Antibody Fv variants against a DinB superfamily protein

Target, a DinB superfamily protein from Planctomycetota (possibly one domain of it): MPIESTPNHNIRPQGDSAADAFIAESRQTLDSAQQKIVHCLDQLTEDDLQWRPFPSANSLQMIVLHLCGNVRQWIMHGVGEQPDVRNRPQEFAEQPRLAKAVLLAQLSQTIADADAVLREFDIQRLTEARNVQGFDANLLSVIYDSVSHFVGHTHQIVYITRLRLGDAYRFAWVPEGIDRAQGGE

Starting Fv: VH: QVQLVQSGAEVKKPGASVKVSCKGSGYEFKGFPIHWVRQAPGQRLEWIGEINPFFNVNKYNQKFKGRVTLTVDISASTAYMELSSLRSEDTAVYYCARIDPVYFLLSDGEIWGQGTLVTVSS VL: DVVMTQSPLSLPVTPGEPASISCRSSQSLLHGSGYSYLNWYLQKPGQSPQLLIYGASNRASGVPDRFSGSGSGTDFTLKISRVEAEDVGVYYCMQNAYIKKTFGQGTKVEIK

Co-folded model of the target and the binder:
């Protein structure tokens, strides 16, 4: 193959590099986690989105806004070089209650925006230095940390949803041949 | 009845600016991004940009770099598109739209404004 | 830019007959989940565009079941099983996978 006969070491064929796989898995993971959040919130009432077990705890509304803020700061600003417009303290402040449809639309828009950034990302940049939210990192760790953070809060949302619904909670997926009576999350 | 209602037709000279308004009603305006799309006579639809009023985030088609500004007035439930340094090729119908995010569809569906004809004539 | 190419650009039809419109994207619109970021719109004469199909194959609310979409990745098709008089207008495909959204050239469907 004559790819090496024209020396431009920054041009490579598209392929299944580890970096390509990392970006693809990051995009897949954000989508899967978002679907779990949608599945949870679809079962809950408007009042459940505001519920807090005690005054200093976060409601589901707060957690969803926090996820949107993190992804917009870390992926859109950190990776995509868009302006950083995050107001993190406001994510946890007392705010007017938002309708479920507003929260879900903004979550879906956030994940769609992040997906576009990652789809357009030049994988050769993964080791570039970046300061995000006051942390010095490289772009690989910026993506990994934001995705990991998103997944962590997703399972927090699942747990809170199950606390509210108890036996009424409907599972989205049940592993084949594993504890069908308990479901899988 | 969810709707987007745009300001009326405008005639402008080259070098001027135009500001088209798009008023939303029947839904929580701040919750949803507004897209702007134009269509010159006989041409395909062309995306200009979007504004997310909830997070105060704008995205622009780079073709319009430095000439387009998208803003909102949340208290008036109104989005604005301002296009400066107008040229004759900017003659088009300008649309605003509330486009649903991927994987989330509102029961009201995707909503488009009626369009605003902007004519730029020398 | 992601170039969207439609074929045909003009499609005269007889009422009651089927119609088929193709759209090709210069880049894959496929997500790992199996979703393709491809929408179809109809712009009737003198009207704003209206969404017909999202995600390549899902009918928007209120769209008759004679409209169907198919395809994945780069190649997409819109079918009208039996064209009606109210179906005349210009059909556009649009990709929503990339930051800059782009539309196809349009396919003008008219009754002959």

Binder residues are marked HC (heavy chain) or LC (light chain) and numbered sequentially along each chain; unmarked residues belong to the target. All structures are predicted, and changes in binding are judged by computation, with no bench measurements.

The site is mostly helical. The HC loops cover V102 to D113 and reach L65, C68, R72, V85 and L98. The LC loops meet a charged patch of R27, D31, D115, R119 and E120. Each variant is built on, and compared with, the best design so far, called the parent.

With HC E50K and LC Y98E, predicted association with the target deteriorates sharply. In the parent, HC E50 sits near the like-charged D113, and LC Y98 lies against R119 and E120. The variant cannot be placed reliably, so its contacts are unknown. Putting an acid in place of a ring beside E120 may hurt, but the changes cannot be separated.

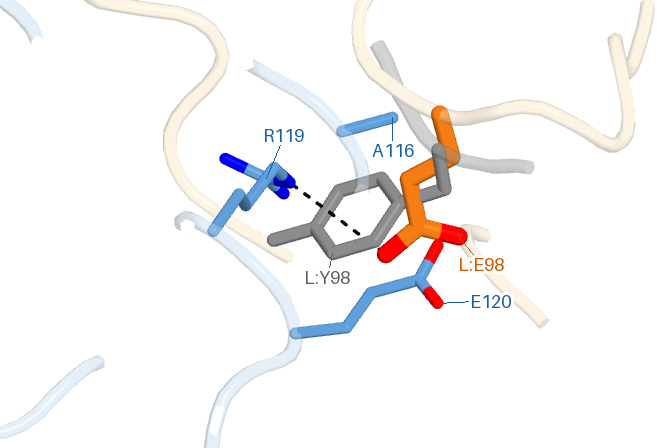
LC Y98E beside A116, R119 and E120, with the old side chain gray, the new one orange and target residues blue. Dashes in these pictures mark polar contacts in a single prediction; the text counts only contacts that most of the models share.

Carrying LC S28T, the binder is essentially unchanged in predicted binding. Neither side chain at this CDR-L1 position holds a target contact. A few contacts drop out elsewhere, including the LC Y37 hydrogen bond to D115, at no apparent cost. The parent stays.

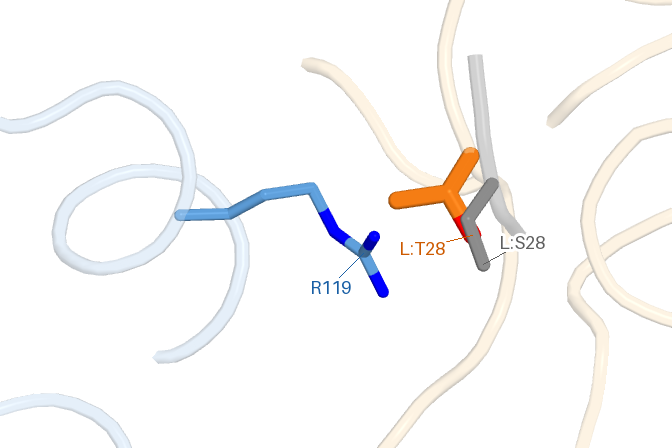
LC S28T with target R119.

What the HC F32T, HC V57L variant does to modelled binding is reduce it greatly. In the parent, HC F32 in CDR-H1 rests on A105, and HC V57 in CDR-H2 on V85. No trustworthy pose emerges for the variant. Threonine may cover too little, or leucine may fit poorly; both are dropped.

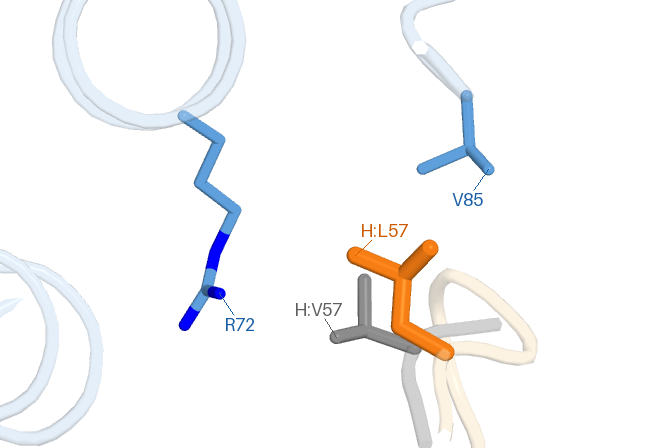
HC V57L with R72 and V85, the variant overlaid on the parent's pose.

For LC A97E with LC Y98H, the computed call is worse. LC E97 keeps the alanine's packing against R119 and adds salt bridges to R27 and R119. LC H98 retains R119 but loses E120, and LC Y37 no longer bonds to D115. The new charge pairs apparently fail to offset the other effects of reshaping CDR-L3.

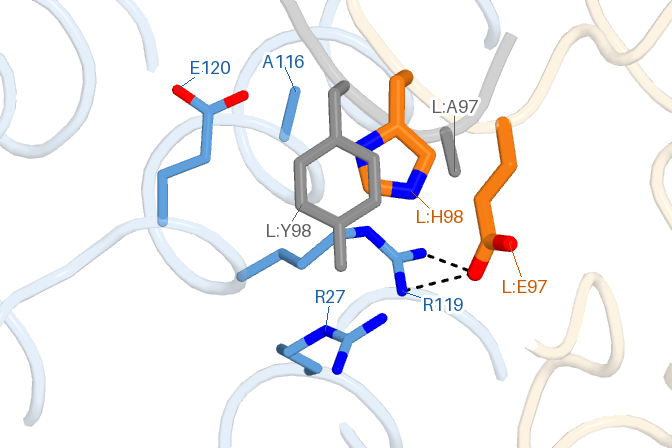
LC A97E and LC Y98H with R27, A116, R119 and E120.

The LC A97G variant gains predicted affinity and becomes the parent. Alanine's packing against R119 gives way to a backbone hydrogen bond with the same residue. Glycine's small size and flexibility plausibly let the main chain approach the arginine.

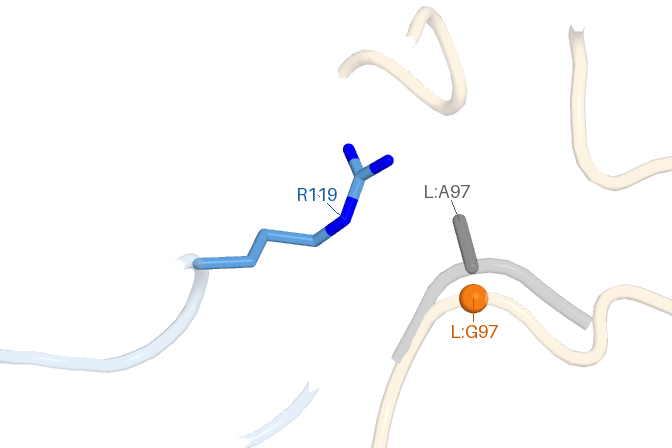
LC A97G with target R119.

When HC N52Q and LC G34Y are introduced into the parent, predicted binding declines. HC N52 hydrogen-bonds to Q106, whereas the longer glutamine bonds to R72 and D113 and leans on Q109. LC G34 only grazes I11, and the tyrosine only grazes D31 and Q35. Some contacts form elsewhere, but HC V57 leaves V85, and HC P101 leaves A105 and S108. Disturbed HC packing may outweigh the added bonds.

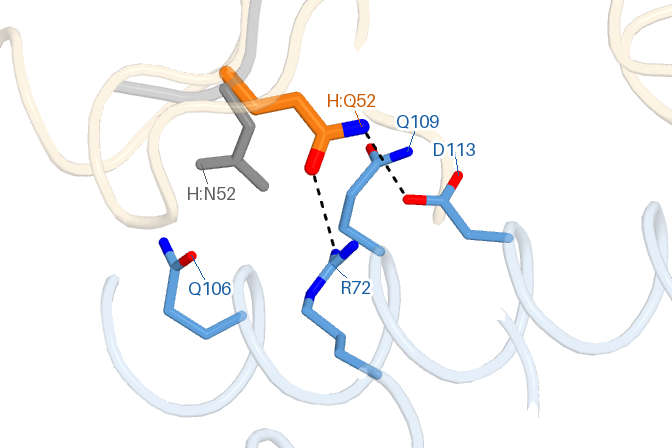
HC N52Q with R72, Q106, Q109 and D113.

With HC F104L, modelled association seems to hold. This CDR-H3 side chain shifts from target L104 to A105 and S108, suggesting that a smaller hydrophobic group can serve here. The change is not carried forward.

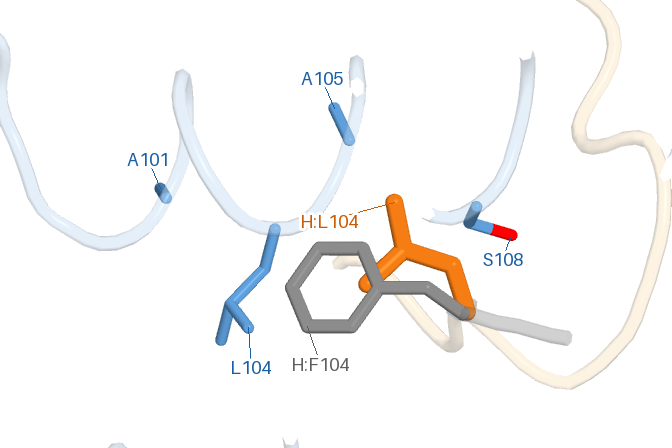
HC F104L with target A101, L104, A105 and S108.

Carrying HC G31Q and HC V102S, the binder is severely impaired in predicted binding. HC Q31 keeps the glycine's backbone bond to Q106 and adds packing against target V102. HC V102 brushes S108, while the serine has no lasting contact, and HC V57 loses V85. These modest differences do not explain so large a drop.

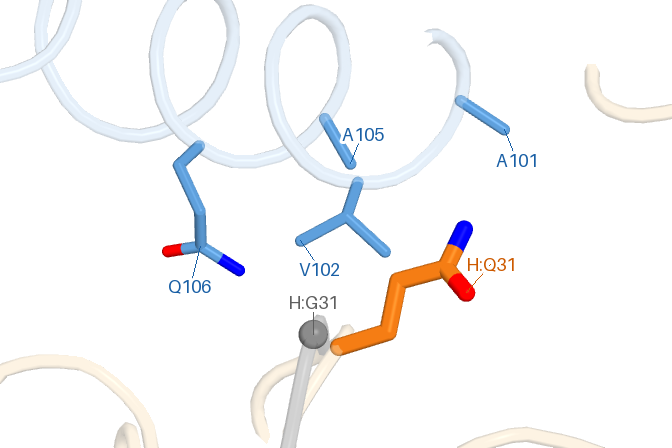
HC G31Q with target A101, V102, A105 and Q106.

What the HC F104L, LC H31Y variant does to computed binding is essentially nothing. The leucine only skims target L104 and A105. LC Y31 stays against D31 but trades the histidine's hydrogen bond to D115 for packing there and a bond to Q34. New bonds from HC Y103 to Q35 and from the LC L30 backbone to R27 may compensate. The parent stays.

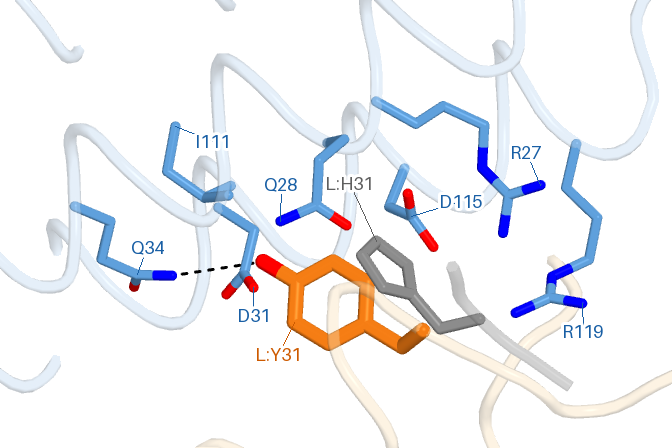
LC H31Y with surrounding target residues, including D31, Q34 and D115.

For HC K30I with HC S107R, the predicted call is better, and both changes pass into the parent. HC K30 is marginally in reach of L98 and Q106, and the isoleucine of Q106 alone. HC S107 has no stable contact, whereas the long, positive arginine forms a salt bridge from CDR-H3 to D42. That bridge is a plausible source of the gain, though neither change is tested alone.

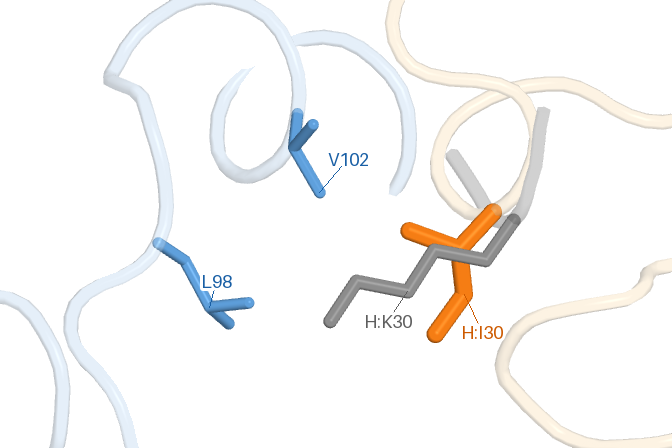
HC K30I with target L98 and V102.

The HC Y103E variant suffers a large loss of predicted affinity. In the parent, the tyrosine lies across D31, Q34 and I111. Glutamate gives up that packing and brings a negative charge close to D31, so lost surface and repulsion probably both contribute.

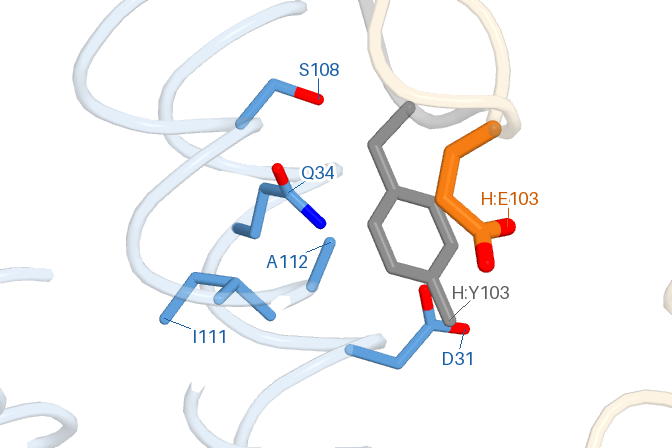
HC Y103E with D31, Q34, S108, I111 and A112.

When LC H31Y alone is introduced into the parent, modelled binding declines. Tyrosine again exchanges the D115 hydrogen bond for one to Q34. This time HC Y103 loses I111 and gains no bond to Q35, although HC F104 picks up V38. The cost seems to depend on context, since the earlier, neutral variant has both HC F104L and a different parent.

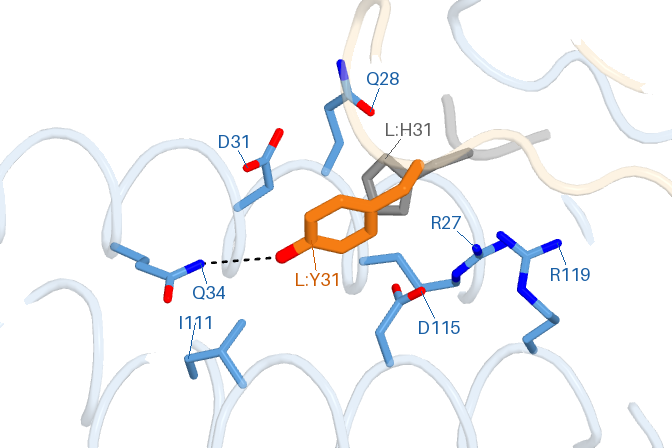
LC H31Y with target residues including D31, Q34, I111 and D115.

With HC Y103E and HC F104L, predicted association deteriorates sharply. The parent's two rings cover D31, Q34, I111, L104 and S108; neither replacement keeps a steady hold on the target. The HC R107 bridge to D42 also disappears, suggesting that much of CDR-H3 disengages.

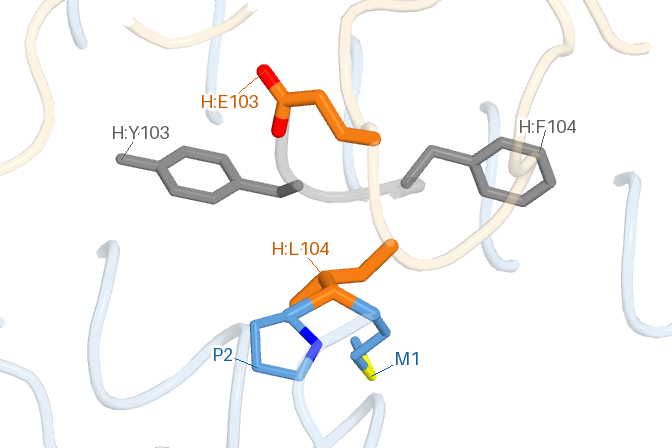
HC Y103E and HC F104L with target M1 and P2, the parent overlaid on the variant's pose.

Carrying HC F55D and LC S33R, the binder is heavily impaired in computed binding. HC D55 forms a salt bridge with R72 but gives up the ring's packing against C68, R72 and Q106. LC S33, only lightly in touch with Q28 and D31, becomes an arginine that pairs with D31 and hydrogen-bonds to S32. Meanwhile HC Y103 loses I111, and LC H31 loses its bond to D115. The new bridges appear to be poor compensation.

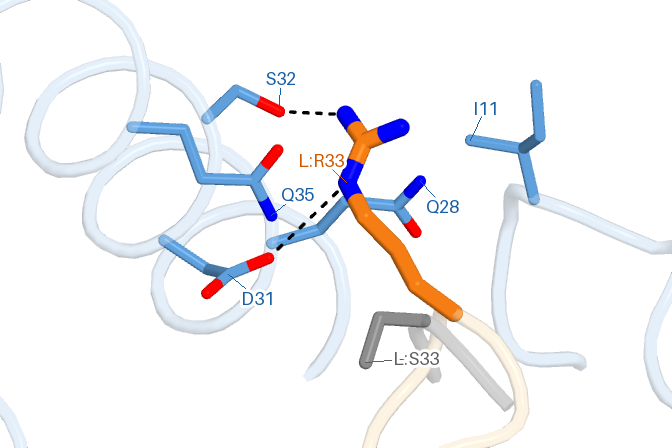
LC S33R with I11, Q28, D31, S32 and Q35.

The best design overall carries LC A97G, HC K30I and HC S107R. It is predicted to bind better than the start, with a confidently modelled interface.

Final Fv: VH: QVQLVQSGAEVKKPGASVKVSCKGSGYEFIGFPIHWVRQAPGQRLEWIGEINPFFNVNKYNQKFKGRVTLTVDISASTAYMELSSLRSEDTAVYYCARIDPVYFLLRDGEIWGQGTLVTVSS VL: DVVMTQSPLSLPVTPGEPASISCRSSQSLLHGSGYSYLNWYLQKPGQSPQLLIYGASNRASGVPDRFSGSGSGTDFTLKISRVEAEDVGVYYCMQNGYIKKTFGQGTKVEIK

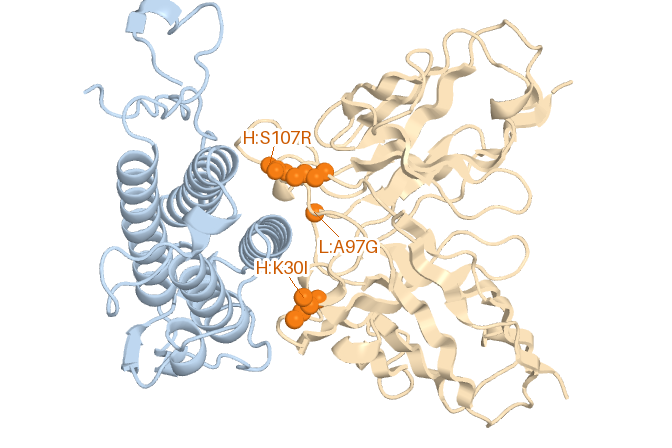
The final complex, with the target pale blue, the binder pale orange and side chains that differ from the start as orange spheres.

Against this target, the predictions favor keeping aromatic packing: HC Y103 over D31, Q34 and I111 and, on the weaker evidence of paired changes, HC F32 on A105, HC F55 on C68, R72 and Q106, and LC Y98 on R119 and E120. HC position 104 accepts phenylalanine or leucine. Among polar contacts, they favor glycine at LC 97 for its backbone bond to R119, histidine at LC 31 for D115, and probably asparagine at HC 52 for Q106. Arginine at HC 107, alongside isoleucine at HC 30, extends the interface to D42.

The predictions argue against placing an acid beside D31 or trading a packed ring for a charge. New salt bridges accompany a gain only where the charge replaces a side chain with no steady target contact and the aromatic packing stays in place.